# Minibinder variants against a Vibrio solute-binding protein

The target was a family 3 bacterial extracellular solute-binding protein from Vibrio, possibly a single domain of it.

Target sequence: MWRSLFFTTIFLCSYPVWAAYQLQQPVVASCSERTYAYVQDDIIHGISYEVVKAVFERADIPFQYRILPWARIYNYGLHRENFLVACLGKTPEREGRFQWVGAVNHKLSIYFYGLTSNAITVNSLEEMKQYKIGVLRGSYYEDFLIRNHFPRESIHAVSSTEQTLLMLTGRRFDFLLLEESTMSIIAKSLKIAADQYQKVLFAFHAEDYLAFSHNTSSALVERVRKAYQELAAEGVIQQIFIQEDQLKEGYHPEQ

Starting minibinder: LEEYERLFEELKARAGEELEDFLREFQEYLEFAREYRGEPVAYEIFKDQIRDFAEDLEEEIERNA

In silico complex, binder last:
Amino acid sequence: MWRSLFFTTIFLCSYPVWAAYQLQQPVVASCSERTYAYVQDDIIHGISYEVVKAVFERADIPFQYRILPWARIYNYGLHRENFLVACLGKTPEREGRFQWVGAVNHKLSIYFYGLTSNAITVNSLEEMKQYKIGVLRGSYYEDFLIRNHFPRESIHAVSSTEQTLLMLTGRRFDFLLLEESTMSIIAKSLKIAADQYQKVLFAFHAEDYLAFSHNTSSALVERVRKAYQELAAEGVIQQIFIQEDQLKEGYHPEQ
Amino acid sequence: LEEYERLFEELKARAGEELEDFLREFQEYLEFAREYRGEPVAYEIFKDQIRDFAEDLEEEIERNA
């Protein structure tokens, strides 16, 4: 710790045990790849990363940020100490299972999508129940279908968002349920033209949050909450939302 | 792909029952990658996902050992 002969004995007791403890157990923050959390040119971008960075810098807590598959993030978010889910949709099924910090995105719009070549018109959620619906496993899309009493045979949960779109184009199911901007990004990355798919029915609005597992210490969670609340009161969170919304309009997955 | 199929069998033999869900997901990635083997864009994406998932699963096995 002490590295200079210029630092005499005067610094011997300046390092508290708390600081050493913090260096041994860093927080891992994570989100799956989407418009508000992505890597471009080996640099992490997006509103989720910028909010996490600002909050943890204010709290003076070291962290790592990782883009991971959603199933892994959700499992770690449920079970791992010092793991922060940086894109967790707040749902009735999740509300009591996590320690919530604050929003990282607002006004997400989720739609049922279909192929334009299969111009099936569906005008209600009840009518949608007769079709096969692709969703990301463990997602709030799946939770929405279950909560709305979709038949088990209608729900086709798969391991990645790319699988949902590819299986739609292969006609393995009739529709998929996905957030609007995520649909655009995945289609571009798979080189599927925007005119090959269409919005069929609006499903719901959502918000995504920062949240810790229940076995993360309440002291750590409160420090992060306080930092978030201070930045929100200062208008910094809103500045990040505005700035990152402008940047994501220029986002290209292949760059 | 054959490399990751062999790795799956190796990891399956080492994994405990608590990792059954992880093994099922890994198998799904492999089956999907095999199906899309003739689609270069999709196949490269799934190969990257398989590699990342295999590394994660191996870490979980070591943690539980």

All structures and binding effects described here were computed rather than measured.

## 1. D56F

Asp56, in the binder's third helix, lay against target Arg72 and formed a salt bridge with it. D56F was best regarded as neutral for predicted binding, and the starting design remained the incumbent. Phe56 packed against target Arg72 and Tyr76, while binder Ile45 and Asp52 reached target Ser189 and Pro69, respectively. The added packing may have offset the lost charge pair.

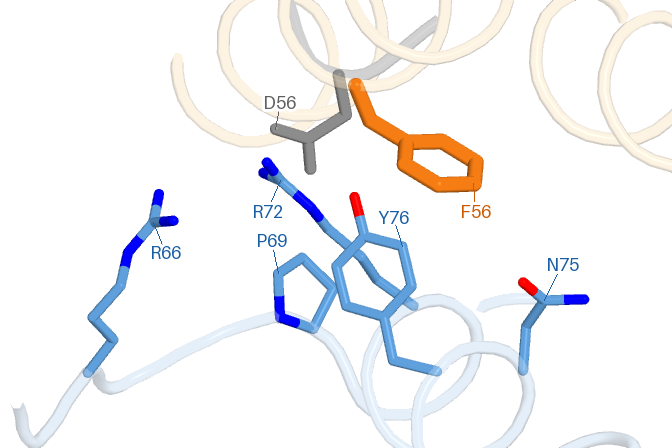
D56F with target Arg66, Pro69, Arg72, Asn75 and Tyr76, showing the old side chain in gray, the new one in orange and target residues in blue. These views use one predicted model apiece and draw its polar contacts as dashes; a bond that most other predictions lack is treated as absent in the text.

## 2. Q49E/E60F

In helix 3, binder Gln49 hydrogen-bonded to target Glu162, and binder Glu60 made a hydrogen bond to target Tyr76 and a salt bridge to Arg80. Once Q49E/E60F was in the sequence, predicted affinity was far lower, and the pair was discarded. The variant could not be placed reliably on the target. Repulsion between the new carboxylate and Glu162, loss of the Arg80 salt bridge, or both could have been responsible.

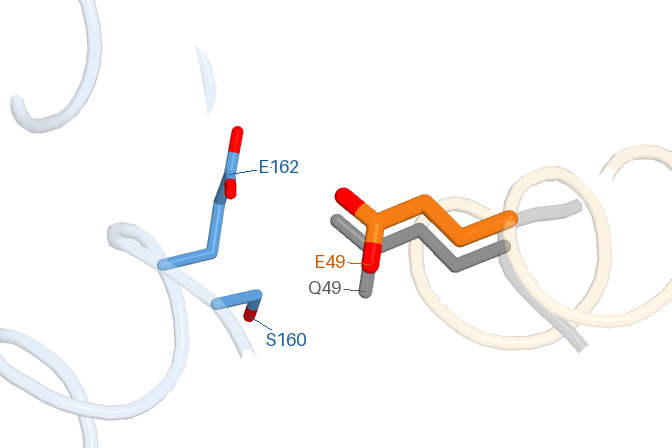
Q49E with target Ser160 and Glu162.

## 3. A42E

Binder Ala42, in helix 3, rested on Leu166 of a target helix. In silico, the A42E variant's affinity declined sharply relative to the incumbent, which was retained. No dependable binding mode emerged. A carboxylate beside target Leu166 and Leu190 would probably have shed water without finding a polar partner.

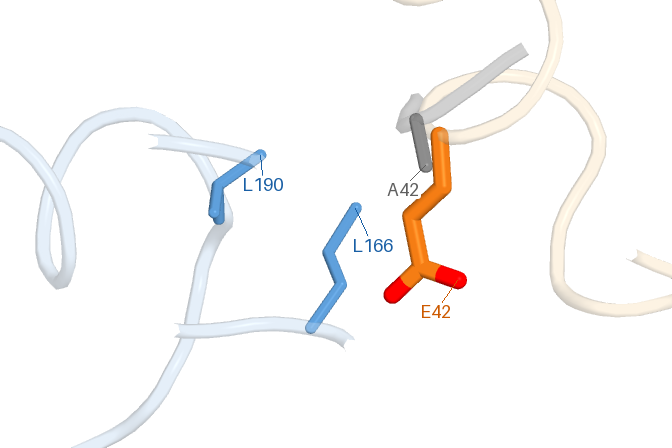
A42E with target Leu166 and Leu190.

## 4. V41H/Q49F

Binder Val41 packed against target Leu190 and Lys191, while binder Gln49, two turns along helix 3, hydrogen-bonded to target Glu162. V41H/Q49F seemed to hurt predicted binding and was not kept. The modelled complex was too uncertain to show what either ring touched, and the decline could not be assigned to one substitution.

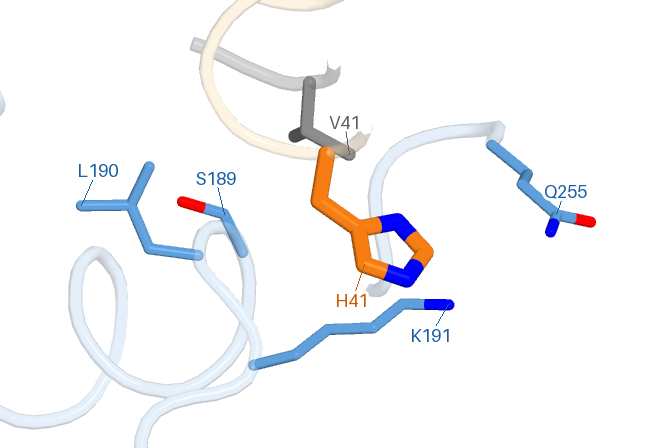
V41H with target Ser189, Leu190, Lys191 and Gln255.

## 5. A42S

This substitution added a hydroxyl to binder Ala42, whose methyl group touched target Leu166. The A42S variant looked like a worse binder than the incumbent in the prediction and was dropped. Its position on the target was unresolved. Since both serine and glutamate fared poorly, the leucine surface likely disfavored polar groups, with a charge costing more than a hydroxyl.

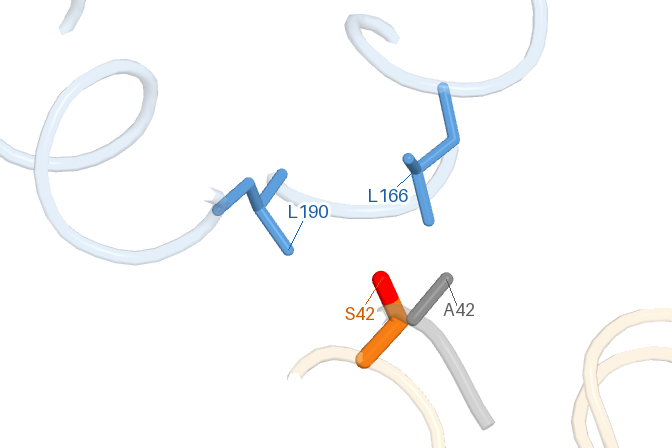
A42S with target Leu166 and Leu190.

## 6. F32M

Phe32, in the binder's second helix, lay across target Gln163, Leu166 and Met167. In silico, F32M left affinity essentially unaltered, so the incumbent stood. Met32 retained only the Gln163 contact, and binder Ile45 gained packing against target Ser189. The long, flexible methionine may have been an adequate substitute for the ring, although the contacts alone did not explain the tolerance.

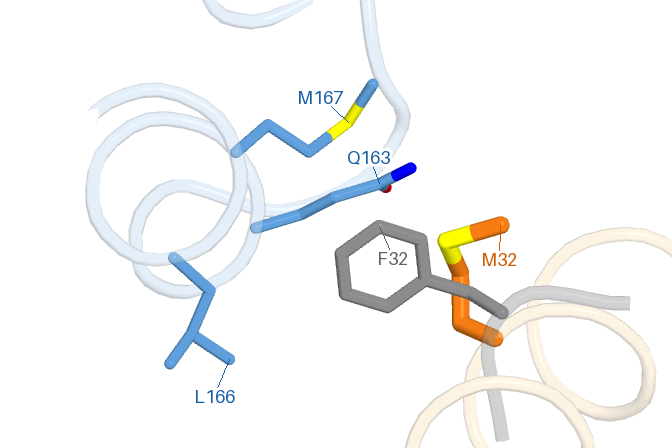
F32M with target Gln163, Leu166 and Met167.

## 7. E28G/F46Y

Binder Glu28, in helix 2, formed a salt bridge with target Arg137 and a hydrogen bond with Ser159, both in loops. Binder Phe46, in helix 3, packed against target Glu162, Gln163 and Leu166. E28G/F46Y amounted to a downgrade in predicted binding and was set aside. No trustworthy arrangement of the complex was obtained. Glycine removed the polar side chain and may have loosened the helix, while tyrosine may have pushed a hydroxyl into a snug site; these effects were not separated.

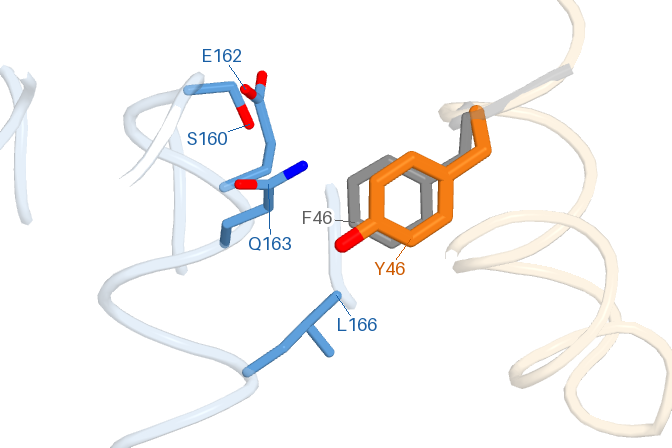
F46Y with target Ser160, Glu162, Gln163 and Leu166.

## 8. Y36F/V41A

Binder Tyr36, in helix 2, packed against target Leu166 and hydrogen-bonded to its backbone, and binder Val41 touched target Leu190 and Lys191. With Y36F/V41A in place, expected affinity was lower, and the starting design was again retained. The variant's orientation was uncertain. Removing the tyrosine hydroxyl or trimming the valine could each have weakened this end of the interface.

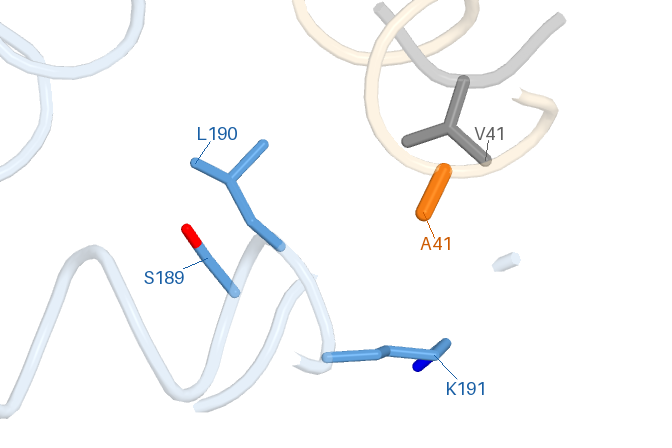
V41A with target Ser189, Leu190 and Lys191.

## 9. V41H/F53V

Both sites lay in binder helix 3, where Val41 packed against target Leu190 and Lys191 and Phe53 had no persistent target contact. In silico, the V41H/F53V variant's affinity improved greatly, and it became the incumbent.

His41 packed against Lys191, and Val53 grazed target Arg72. In binder helix 2, Glu25 now touched target Ser159, Glu28 hydrogen-bonded to the Ser159 backbone, and Arg24 approached the like-charged target Arg137. Binder Ala42 lost its packing on target Leu166. These scattered changes suggested that the binder had settled differently, perhaps because a bulky ring was gone from position 53. Neither substitution was tested alone, however, and V41H had also been part of the unfavorable variant 4.

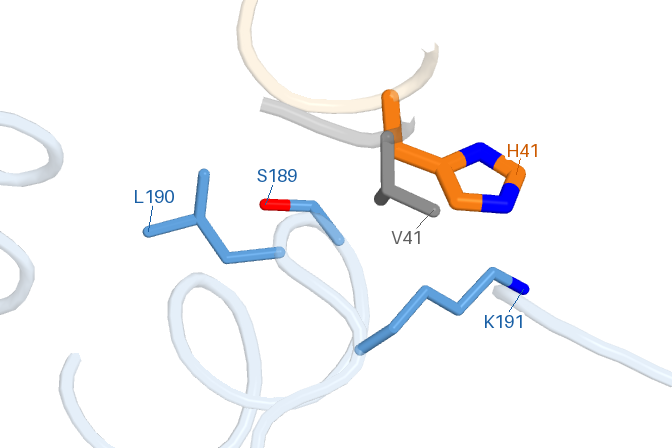
V41H with target Ser189, Leu190 and Lys191.

## 10. F32L

In the new incumbent, binder Phe32 still covered target Gln163, Leu166 and Met167. F32L appeared to hurt predicted binding severely and was rejected. Leu32 reached only Gln163. Binder Tyr29 lost its packing on Gln163, binder Glu25 left target Ser159, and binder Glu28 exchanged its hydrogen bond to the Ser159 backbone for simple packing.

Methionine had kept the same contact without penalty, so the loss of Leu166 and Met167 was not a sufficient explanation. The shorter, branched leucine may have unsettled helix 2, though the two substitutions were made in different backgrounds.

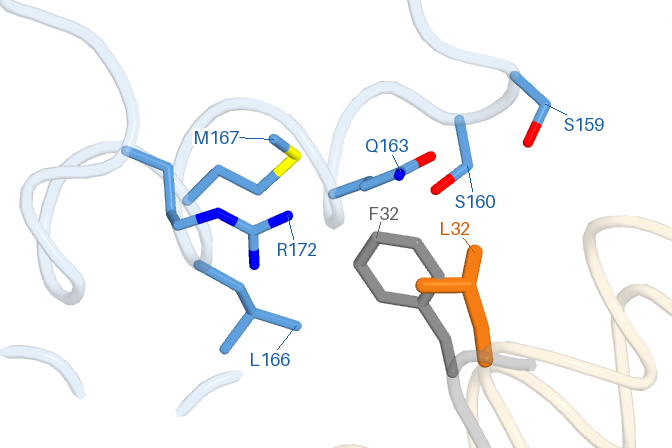
F32L with target Ser159, Gln163, Leu166 and Met167.

## 11. Y36V

Binder Tyr36 at this stage packed against target Leu166 without the earlier hydrogen bond. The Y36V variant was predicted to be a worse binder than the incumbent and was not adopted. Val36 made no lasting target contact, probably because it was too short to reach the leucine. Binder His41 gained contacts with target Ser189 and Leu190, and binder Glu60 with target Tyr76. These apparently did not compensate, especially as binder Tyr29 lost target Gln163 and binder Asp56 lost a hydrogen bond to Tyr76.

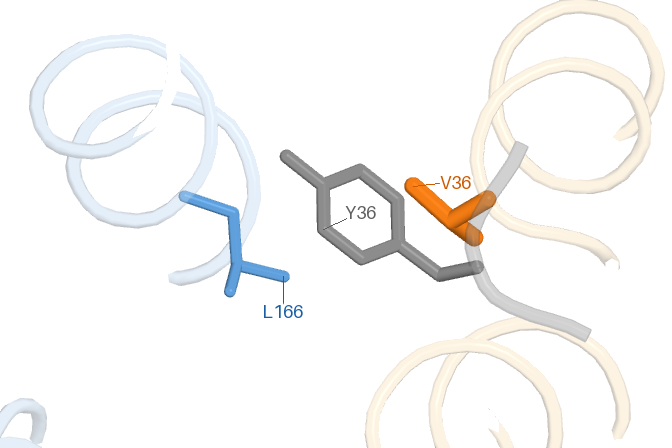
Y36V with target Leu166.

## 12. Q49F/D52S

Binder Gln49 hydrogen-bonded to target Glu162, and binder Asp52, a turn further along helix 3, only brushed target Arg72. In silico, Q49F/D52S raised affinity, and the variant became the incumbent.

Phe49 packed between target Pro69 and Glu162, and Ser52 hydrogen-bonded to Arg72. Binder Glu28 gained a hydrogen bond to target Gln163, while binder Phe22 and Glu25 lost contact with target Asn75 and Ser159, respectively. Aromatic packing on proline and a well-placed hydroxyl were both plausible contributors. His41 and Phe49 had fared poorly together in variant 4, so their value apparently depended on position 52, position 53 or both.

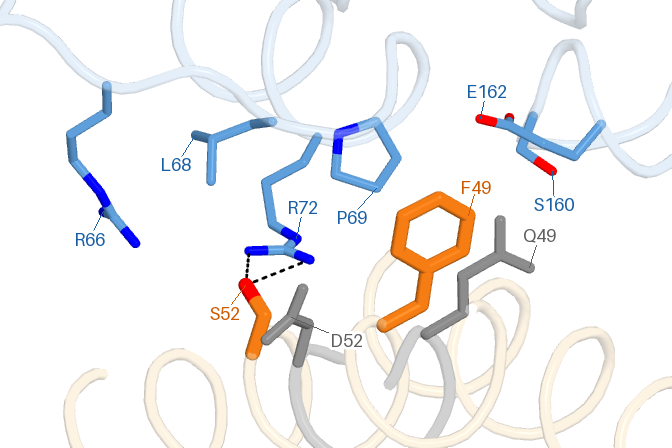
Q49F/D52S with target Leu68, Pro69, Arg72 and Glu162.

## 13. E28W

Binder Glu28 now paired with target Arg137 and hydrogen-bonded to Gln163 and to both the side chain and backbone of Ser159. E28W represented a major downgrade in predicted binding and was discarded. No credible complex was modelled. A bulky, uncharged indole presumably could not replace the carboxylate in this polar network.

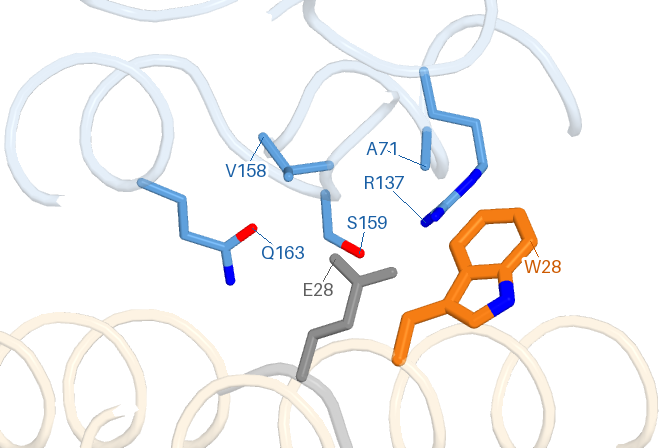
E28W with target Arg137, Val158, Ser159 and Gln163.

## 14. S52N/E60V

Along binder helix 3, Ser52 hydrogen-bonded to target Arg72 and Glu60 formed a salt bridge with target Arg80. Once S52N/E60V was introduced, computed affinity was much lower, and the incumbent was kept. Asn52 only skimmed target Arg66, Ile67 and Leu68, and Val60 scarcely reached Arg80. Either lost interaction with arginine could have mattered, as could valine's poor helix propensity.

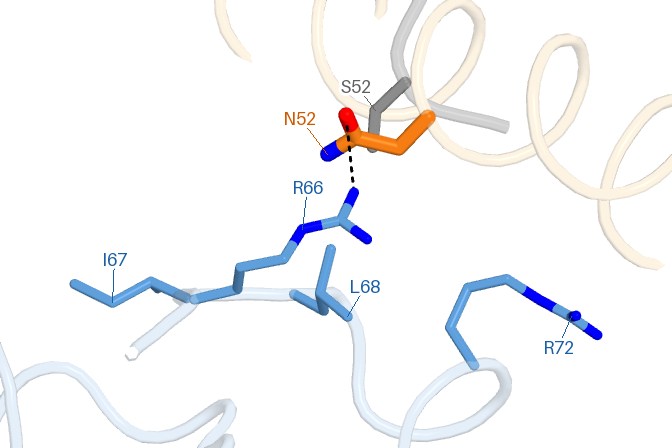
S52N with target Arg66, Ile67, Leu68 and Arg72.

## 15. F22W

Binder Phe22, in helix 2, packed against Arg72 and Tyr76 on one target helix. In silico, the F22W variant's affinity was on par with the incumbent, and the substitution was not carried forward. Trp22 kept these contacts and added target Asn75, while binder Glu25 returned to target Ser159. The site seemed to have room for a larger ring without rewarding it.

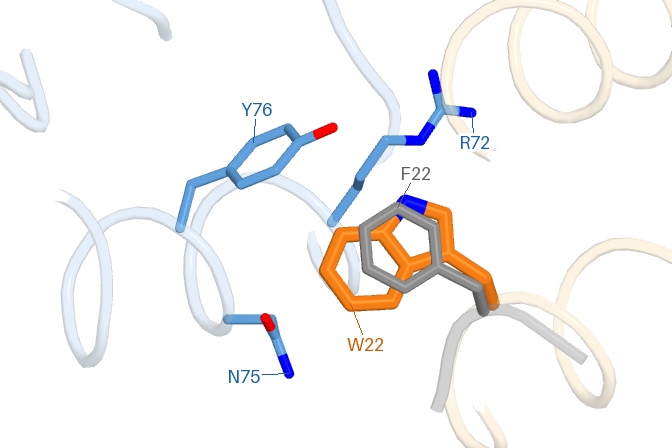
F22W with target Arg72, Asn75 and Tyr76.

## 16. E28L/F49E

Binder Glu28 engaged target Arg137, Ser159 and Gln163, and binder Phe49 lay against target Pro69 and Glu162. E28L/F49E seemed to hurt predicted binding badly and was rejected. The binder could not be positioned with confidence. Leucine could not sustain the polar bonds, and glutamate replaced ring packing with a negative charge near Glu162. Both were plausible causes, consistent with the earlier variants that removed Glu28 or introduced Glu49.

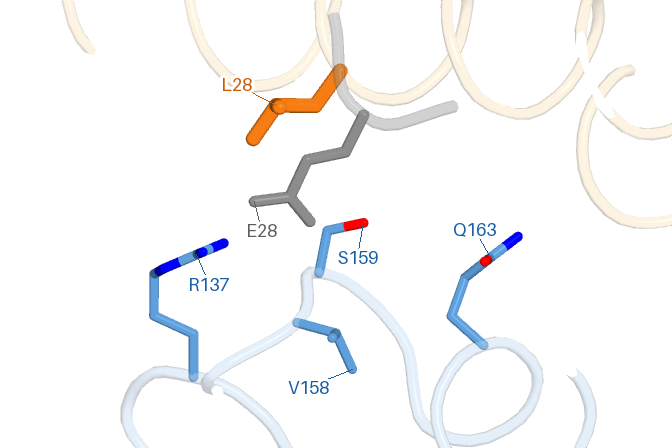
E28L with target Arg137, Val158, Ser159 and Gln163.

## 17. A42I

In the incumbent, binder Ala42 made only glancing contact with target Leu166 and Leu190. The A42I variant looked like a better binder in the prediction and replaced the incumbent. Ile42 packed against Leu166, and binder Glu25 regained target Ser159. The larger nonpolar side chain probably filled space left by alanine, in keeping with the poor results for serine and glutamate here.

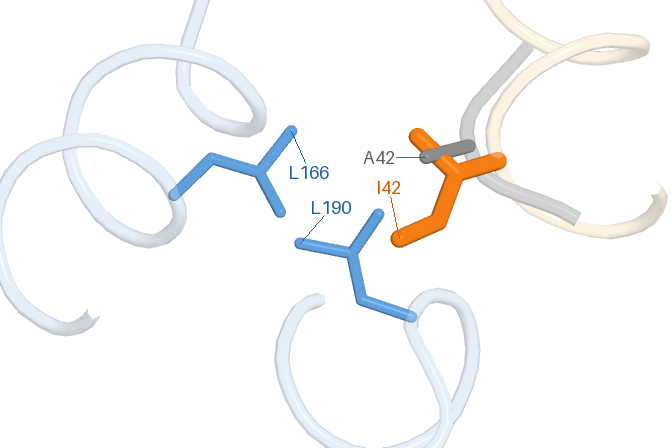
A42I with target Leu166 and Leu190.

## Final design and target preferences

The best design carried V41H/A42I/Q49F/D52S/F53V, all in helix 3. It was predicted to bind far better than the starting design, and its interface was modelled with confidence.

Final sequence: LEEYERLFEELKARAGEELEDFLREFQEYLEFAREYRGEPHIYEIFKDFIRSVAEDLEEEIERNA

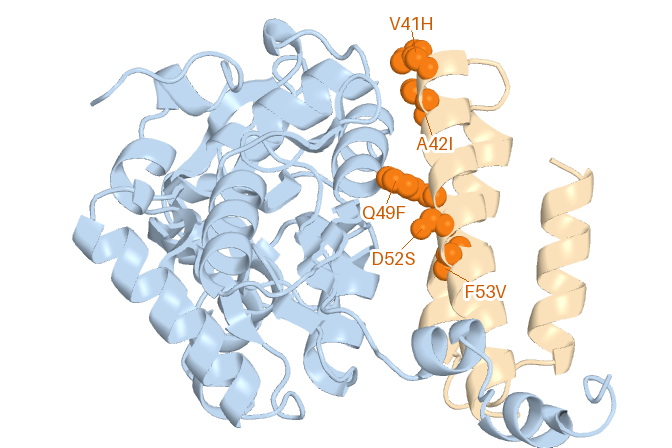
The final complex, with the target in pale blue, the binder in pale orange and side chains that differ from the start as orange spheres.

The predictions favored nonpolar cover over target Leu166, supplied by binder Phe32, Tyr36, Ile42 and Phe46. Position 42 gave the clearest lesson: isoleucine helped, whereas serine and glutamate hurt. Position 32 accepted methionine in the starting design but not leucine in a later one, and position 36 did better with tyrosine than with the short valine.

Around this patch, the models favored polar partners for the target's arginines. Every variant that removed binder Glu28 from its network with target Arg137, Ser159 and Gln163 fared worse. So did those that removed binder Glu60 from target Arg80, although always alongside another substitution. Near target Arg72 and Tyr76, binder positions 22 and 56 were more permissive, accepting tryptophan and phenylalanine, respectively, without gain.

Binder His41 against target Lys191, Phe49 against Pro69 and Glu162, and the small Ser52 and Val53 beside Arg72 were favored in combination, with their individual contributions unresolved. The predictions argued against polar groups at position 42, loss of the carboxylate at position 28 and, more tentatively, an acidic residue at position 49 facing target Glu162.